How does an antibody hold on to a surface that is both greasy and charged? This site on a bacterial nuclease is mostly helical, with tyrosines, leucine and methionine lying beside acidic and basic side chains. Covering it displaces water, which is welcome around the greasy groups but costly for charges left without a partner.

The target sequence: MDGDTFWLNGVKIRIADIDTPEISEPRCDYEYQLGMRATYRLVELLNDGPFELTTIGSRDEDQYGRKLRVVTRGGRSLGDQLVSEGLARTWTGRREPWC

The starting antibody Fv: VH: EVQLVESGGGLVQPGGSLRLSCAASGFTLSDYFMNWVRQAPGKGLEWVGEIINNDNVTTTHYAESVKGRFTISRDDSKNSLYLQMNSLKTEDTAVYYCARSIKEKPGNKRSGITLDPWGQGTTVTVSS VL: DIVMTQTPLSLSVTPGQPASISCKSSQSLQLLGDHTFLNWVLQKPGQSPQRLIYEVSNRASGVPDRFSGSGSGTDFTLKISRVEAEDVGVYYCMQTLKPITFGQGTKLEIK

The predicted pose of the binder on its target:
Amino acid sequence: MDGDTFWLNGVKIRIADIDTPEISEPRCDYEYQLGMRATYRLVELLNDGPFELTTIGSRDEDQYGRKLRVVTRGGRSLGDQLVSEGLARTWTGRREPWC
Amino acid sequence: EVQLVESGGGLVQPGGSLRLSCAASGFTLSDYFMNWVRQAPGKGLEWVGEIINNDNVTTTHYAESVKGRFTISRDDSKNSLYLQMNSLKTEDTAVYYCARSIKEKPGNKRSGITLDPWGQGTTVTVSS
Amino acid sequence: DIVMTQTPLSLSVTPGQPASISCKSSQSLQLLGDHTFLNWVLQKPGQSPQRLIYEVSNRASGVPDRFSGSGSGTDFTLKISRVEAEDVGVYYCMQTLKPITFGQGTKLEIK
Repeated sequence: MDGDTFWLNGVKIRIADIDTPEISEPRCDYEYQLGMRATYRLVELLNDGPFELTTIGSRDEDQYGRKLRVVTRGGRSLGDQLVSEGLARTWTGRREPWC
Repeated sequence: EVQLVESGGGLVQPGGSLRLSCAASGFTLSDYFMNWVRQAPGKGLEWVGEIINNDNVTTTHYAESVKGRFTISRDDSKNSLYLQMNSLKTEDTAVYYCARSIKEKPGNKRSGITLDPWGQGTTVTVSS
Repeated sequence: DIVMTQTPLSLSVTPGQPASISCKSSQSLQLLGDHTFLNWVLQKPGQSPQRLIYEVSNRASGVPDRFSGSGSGTDFTLKISRVEAEDVGVYYCMQTLKPITFGQGTKLEIK
């Protein structure tokens, strides 16, 4: 689990509309610290109440077998919430460097 | 040697404004989360706020007691952190410290996050 | 905000005797089951704060081995096995999981 990935009922979900800093093999200490903040915040948001998972476009999985989903609550993206808090970036189709 | 040095403290009347500075040496300030922490006379430590950088987006967070009155900024060309304090109250009287957030074990190893270094502090007195 | 609660708020200790300080957080400081964002900070009389213990139990550089930290989740303890005169000051627990918060502090004095 990290800022853009979580487990739900044994299924690994990749939050498809964002990217967050890497915590397992960060390129710098700043990326690690920001990624840990993003991870904690995602846990809070997911635990704050029910949410919905929707696909984006026609694609169900990424190249790593993770389910690609947008996470919403009341029609609002939780990923966009992380972006507004400076903890994530809107997904551009590839991972951009954080340092 | 890594070092933080605060300045700009002084005596100010309630309702006044004051700007504190924190000069960093031995490291690039924009590579780290930076914090302001204060300590009222005879009291404990109170976190004031932080500034973080995500590419060209700067994010700040503040303690509820100062939100809307205090603003954290930085000047990367001077490697300096600032605290702009407006609408000062007597309860803002304190020694103000800046402190750097660091990952204790650098590189790709997982580790805790702590504050190091701390500055020496600068004193703000808000009094009639 | 994560509330950090220390007990006791004051200790008066005979030199050579042990001391123990408790810190409780209003929510778990563990993330992903193995990261714990609990630190201890010491402020000696007339000095700025300095780091003492990071990630629950790791001593900062220069901290004597008579200092030890323990705990998990929401309950943490700082122990000094034999208190010395140089240990006087105020001890704060500090969490770095969310925007930082401190315990109230525990003042350690020699009697």

Numbering runs sequentially along each chain and follows no antibody scheme. Each variant is built on the best design so far, the baseline. All structures and effects here are computed predictions, not measurements, and real binding may differ.

## Heavy-chain K103V + N108Y

Both changes are in CDR-H3, where K103 rests against the target's D29 and Y32, and N108 grazes its S24, E25 and P26. This variant is predicted to gain a great deal of affinity, and it becomes the baseline.

V103 keeps the same partners, Y108 finds no lasting contact, and heavy-chain K105 gains a salt bridge to target D29. The loop may now present K105 better, but neither change can be credited alone.

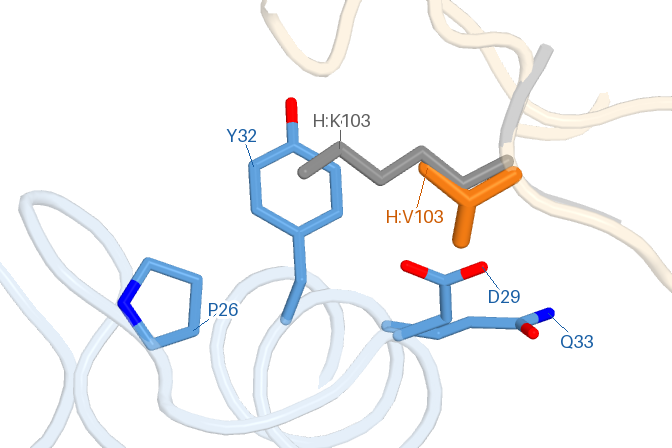
Heavy-chain K103V, with the old side chain in gray, the new one in orange, and target P26, D29, Y32 and Q33 in blue. Dashes in these pictures mark polar contacts in a single prediction; the discussion ignores those that don't recur across predictions.

## Heavy-chain R110G + I113W

In CDR-H3, R110 lies against target P26 and Y32 and forms a salt bridge with D29, while I113 touches target Q33. The pair pushes predicted binding sharply downward.

The model cannot place the antibody reliably. Losing arginine's contacts and making room for tryptophan are both plausible costs.

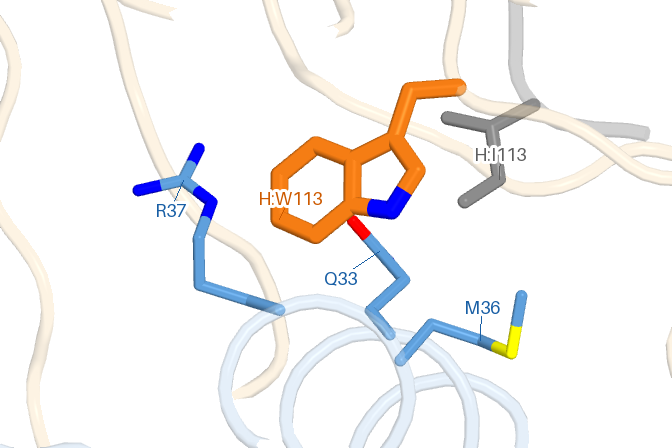
Heavy-chain I113W beside target Q33, M36 and R37.

## Heavy-chain E50Q

E50 in CDR-H2 forms a salt bridge with target R37. For E50Q, the model expects binding to fall steeply.

Q50 still hydrogen-bonds to R37, but heavy-chain F33 loses its contact with that arginine. Glutamine is nearly the same shape as glutamate, so the negative charge is probably what matters.

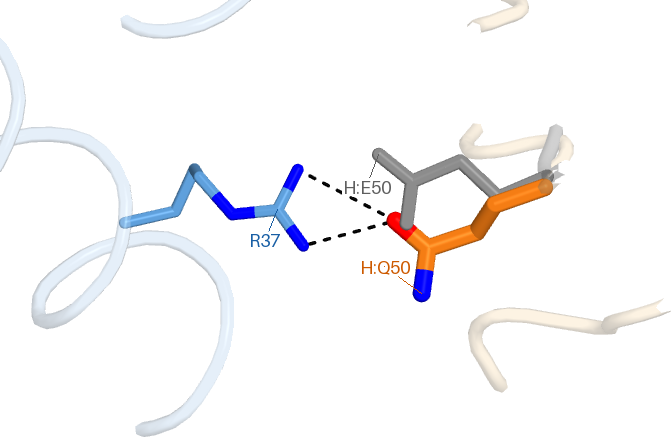
Heavy-chain E50Q and target R37.

## Heavy-chain N54Y + K105Q + R110V

N54 in CDR-H2 touches target L34, G86 and W98 and hydrogen-bonds to the G86 backbone. K105 and R110 both pair with target D29. Here, modelled binding is far weaker than the baseline's.

No trustworthy pose emerges. Removing both positive partners of D29 is a likely cause, though the bulky tyrosine could contribute.

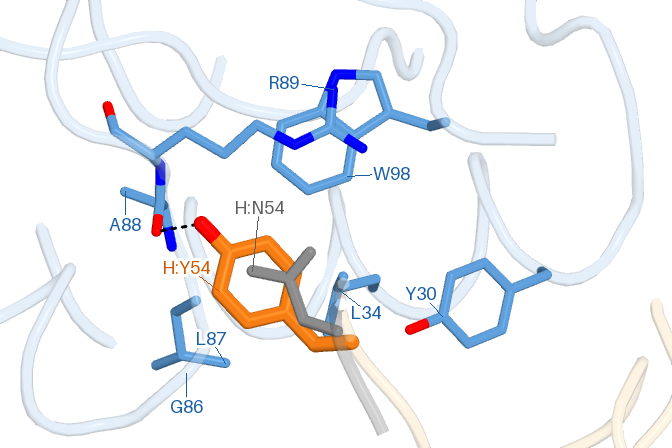
Heavy-chain N54Y among target Y30, L34, G86, R89 and W98.

## Heavy-chain N53G + S111R

N53 in CDR-H2 makes a backbone hydrogen bond to target Y30, and S111 in CDR-H3 has no stable contact. The predicted consequence for complex formation is little or no difference, so the baseline stays.

R111 reaches target P26 and Y32, but G53 only brushes Y30, and heavy-chain K105 loses its bridge to D29. These and other gains and losses may cancel.

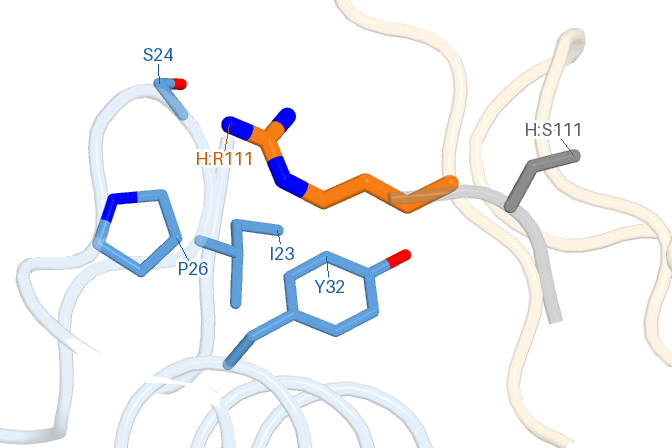
Heavy-chain S111R near target I23, S24, P26 and Y32.

## Heavy-chain S101G + light-chain Q30V

S101 in CDR-H3 just reaches target Q33, and Q30 in CDR-L1 has no consistent partner. Grafting these changes onto the baseline greatly loosens its predicted grip.

The contacts stay the same and do not explain the loss. An effect on loop shape or flexibility is one possibility.

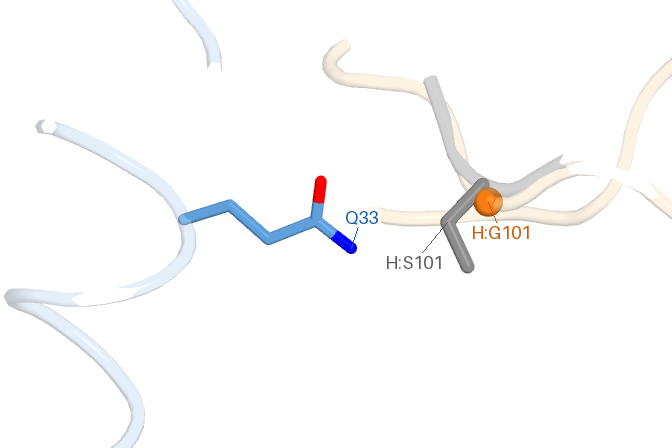
Heavy-chain S101G next to target Q33.

## Heavy-chain F33G + E50Y + light-chain Q27M

F33 in CDR-H1 lies across target Y30, Q33, L34 and R37. E50 pairs with that same R37, and Q27 in CDR-L1 hydrogen-bonds to target Y40. This variant is expected to lose much of its affinity.

Its placement is uncertain. An aromatic ring, a charge and a polar amide disappear together, so their costs cannot be separated, though E50Q already suggests that losing the charge hurts.

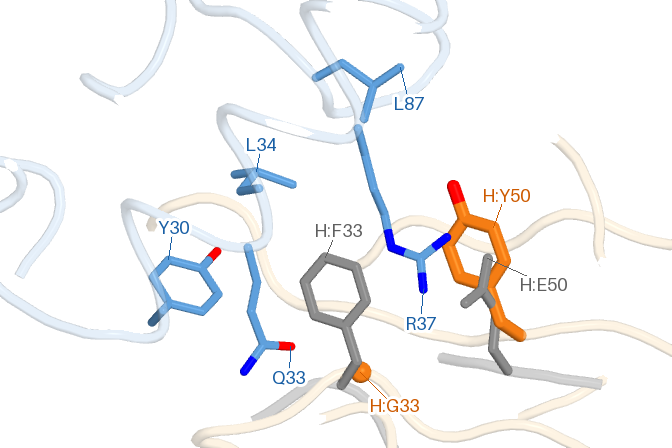
Heavy-chain F33G + E50Y with target Y30, Q33, L34, R37 and L87.

## Heavy-chain V103L

V103 sits against target D29 and Y32. Swapping it for leucine drives computed binding far down.

The model settles on no dependable pose. Leucine is longer than valine and branches farther from the backbone, so the trouble is more likely shape than greasiness.

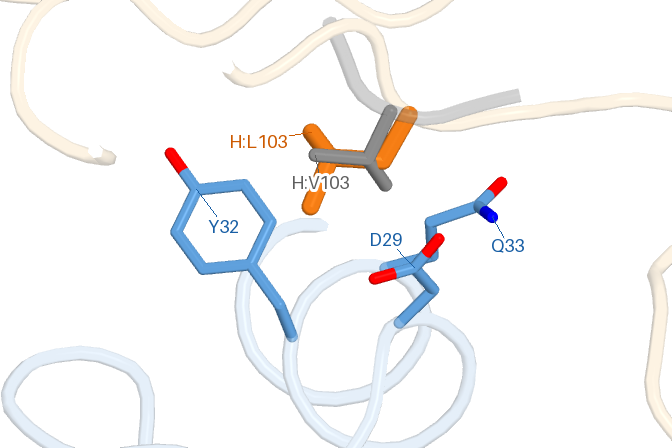
Heavy-chain V103L facing target D29, Y32 and Q33.

## Heavy-chain R110L

R110 offers a charge to target D29 and a long side chain to P26 and Y32. For R110L, the model expects binding to fall.

Leucine keeps the packing but cannot form the salt bridge. Other CDR-H3 residues gain contacts with target Y32 and Q33, apparently without making up for the charge.

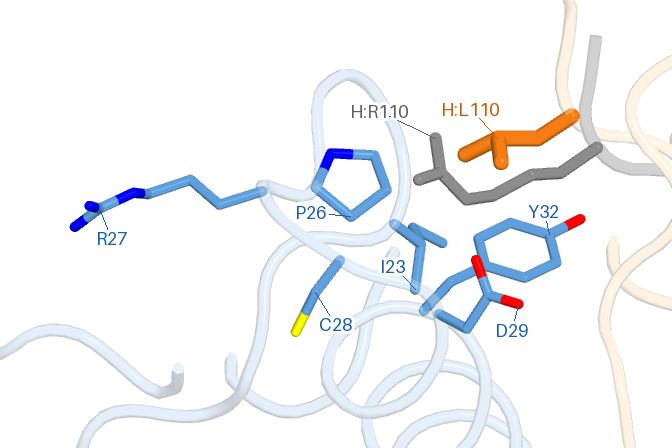
Heavy-chain R110L with target I23, P26, D29 and Y32.

## Heavy-chain S101K + R110G + light-chain P99L

S101 skims target Q33, R110 engages target P26, D29 and Y32, and P99 in CDR-L3 lies at the edge of target R37. This variant's predicted binding is much weaker than the baseline's.

The pose is too uncertain to show new contacts. Glycine removes both the charge and the packing of R110, making it a suspect, but the other changes could share the blame.

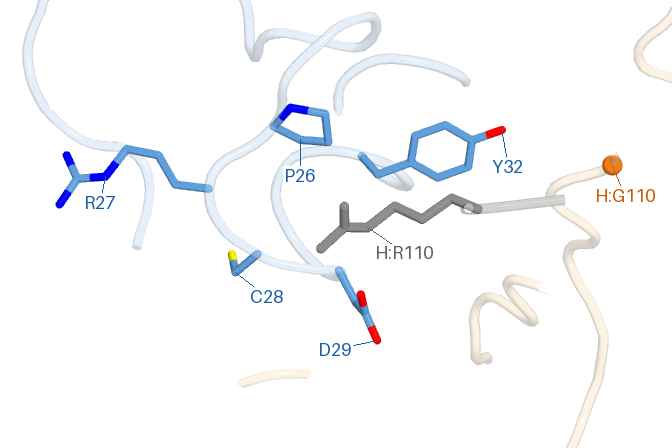
Heavy-chain R110G, laid onto the earlier design's pose, near target P26, D29 and Y32.

## Heavy-chain I52L + R110L + light-chain L31V

I52 in CDR-H2 lightly touches target Y30, L34 and R37, R110 bridges to target D29, and L31 in CDR-L1 rests on target T39 and Y40. The computed effect on complex formation is a large loss.

The antibody cannot be positioned with confidence. The drop exceeds that of R110L alone, suggesting that at least one of the two conservative-looking swaps adds a cost.

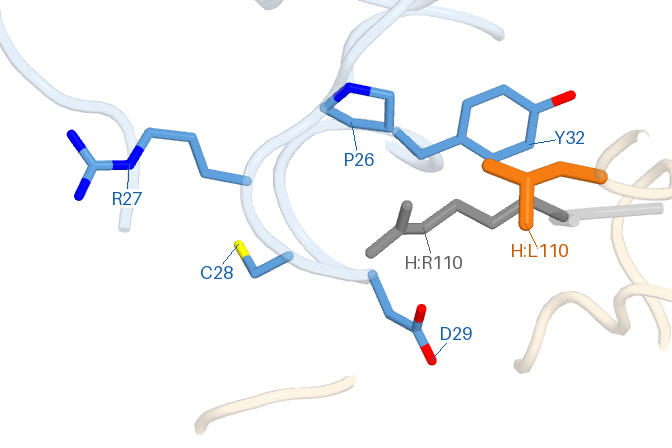
Heavy-chain R110L alongside target P26, C28, D29 and Y32.

## Heavy-chain V57G + V103K

V57 in CDR-H2 grazes target G86, and V103 contacts target D29 and Y32. Adding these changes leaves the predicted grip about the same, and neither is kept.

The pose shifts. K103 touches Y32 and makes a backbone hydrogen bond to D29, while heavy-chain K105 loses its salt bridge and heavy-chain Y32, D55 and N56 gain contacts. Lysine seems workable in this setting, which cautions against crediting the earlier K103V + N108Y gain to valine alone.

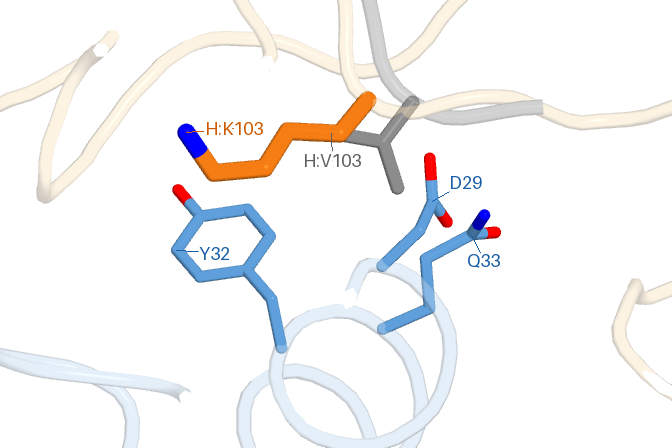
Heavy-chain V103K with target D29, Y32 and Q33.

## Heavy-chain R110T

R110 spans target P26, D29 and Y32. The R110T variant is predicted to lose affinity.

Threonine retains only the Y32 contact. A small polar residue falls short just as greasy leucine does, pointing to arginine's charge and reach.

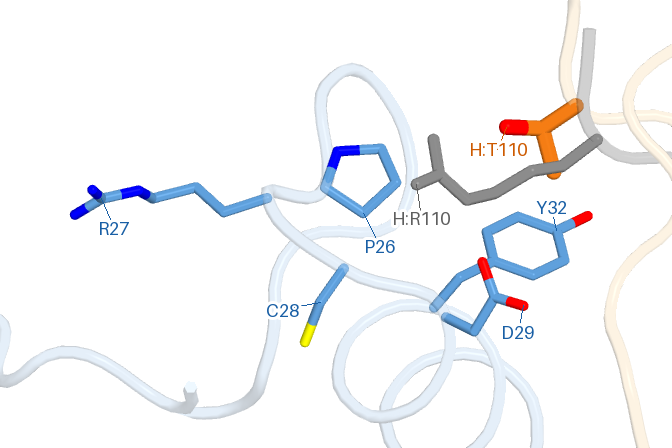
Heavy-chain R110T near target P26, D29 and Y32.

## Heavy-chain N53G + V57I + light-chain P99L

N53 makes its backbone hydrogen bond to target Y30, while V57 and P99 only brush target G86 and R37, respectively. Together the changes push predicted binding upward, and all three join the baseline.

G53 and L99 make only glancing contacts, and I57 has no steady one. Heavy-chain R110 picks up target C28, and heavy-chain N54 leaves target W98. These shifts do not clearly explain the gain.

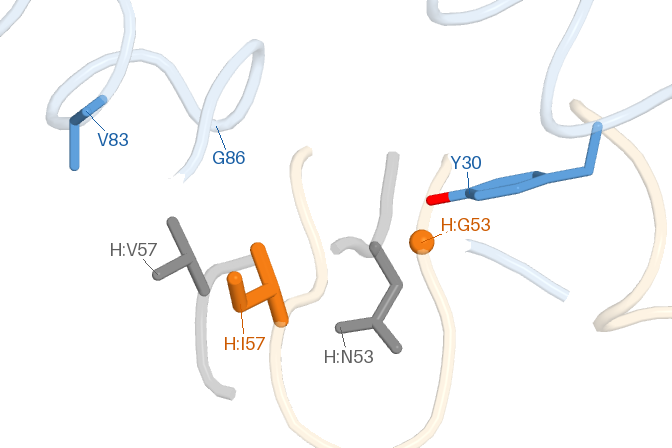
Heavy-chain N53G + V57I with target Y30, V83 and G86.

## Heavy-chain I52H

In this baseline, I52 makes only faint contact with target L34. For I52H, the model expects binding to rise, and the change is kept.

H52 both presses against target Y30 and hydrogen-bonds to it. A flat, polar ring suits tyrosine, and this probably outweighs the contacts that heavy-chain R110 and I113 lose with target C28 and Y32.

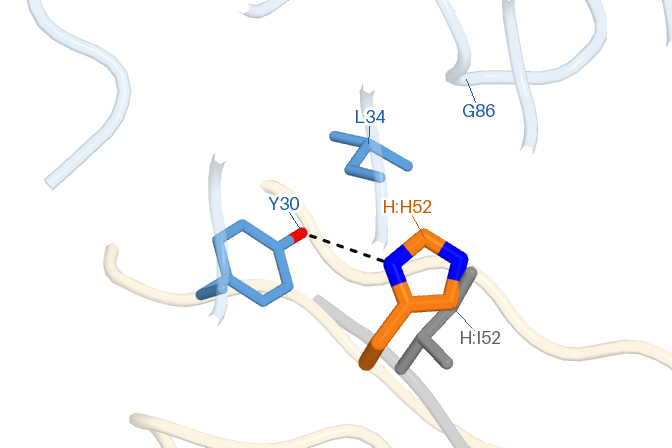
Heavy-chain I52H beside target Y30, L34 and G86.

## What this target wants

The best design carries heavy-chain I52H + N53G + V57I + K103V + N108Y and light-chain P99L. It is predicted to bind far better than the start, with a confidently modelled interface.

Its sequence: VH: EVQLVESGGGLVQPGGSLRLSCAASGFTLSDYFMNWVRQAPGKGLEWVGEIHGNDNITTTHYAESVKGRFTISRDDSKNSLYLQMNSLKTEDTAVYYCARSIVEKPGYKRSGITLDPWGQGTTVTVSS VL: DIVMTQTPLSLSVTPGQPASISCKSSQSLQLLGDHTFLNWVLQKPGQSPQRLIYEVSNRASGVPDRFSGSGSGTDFTLKISRVEAEDVGVYYCMQTLKLITFGQGTKLEIK

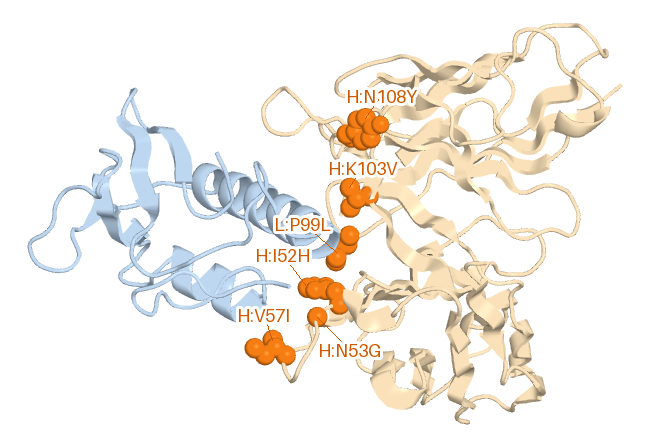
The final complex, with the target in pale blue, the antibody in pale orange, and side chains that differ from the start as orange spheres.

The predictions most clearly favor matched charges: glutamate at heavy-chain 50 for target R37, and arginine at heavy-chain 110 for target D29. Heavy-chain K105 also pairs with D29, and light-chain K98 with target E44, though neither is tested alone.

Around those charges, they favor well-fitted packing. Heavy-chain F33 lays an aromatic ring across the helix, and histidine at heavy-chain 52 gives target Y30 a polar ring partner. Heavy-chain 103 suits valine and can accommodate lysine. Light-chain L31, L32, H35, F37 and L97 cover target M36, T39 and Y40, while light-chain Q27 hydrogen-bonds to Y40, roles inferred mainly from contacts.

The predictions argue against neutralizing heavy-chain E50 or R110, or putting leucine at heavy-chain 103. Positions with little target contact also deserve care, since changes there move predicted binding in both directions.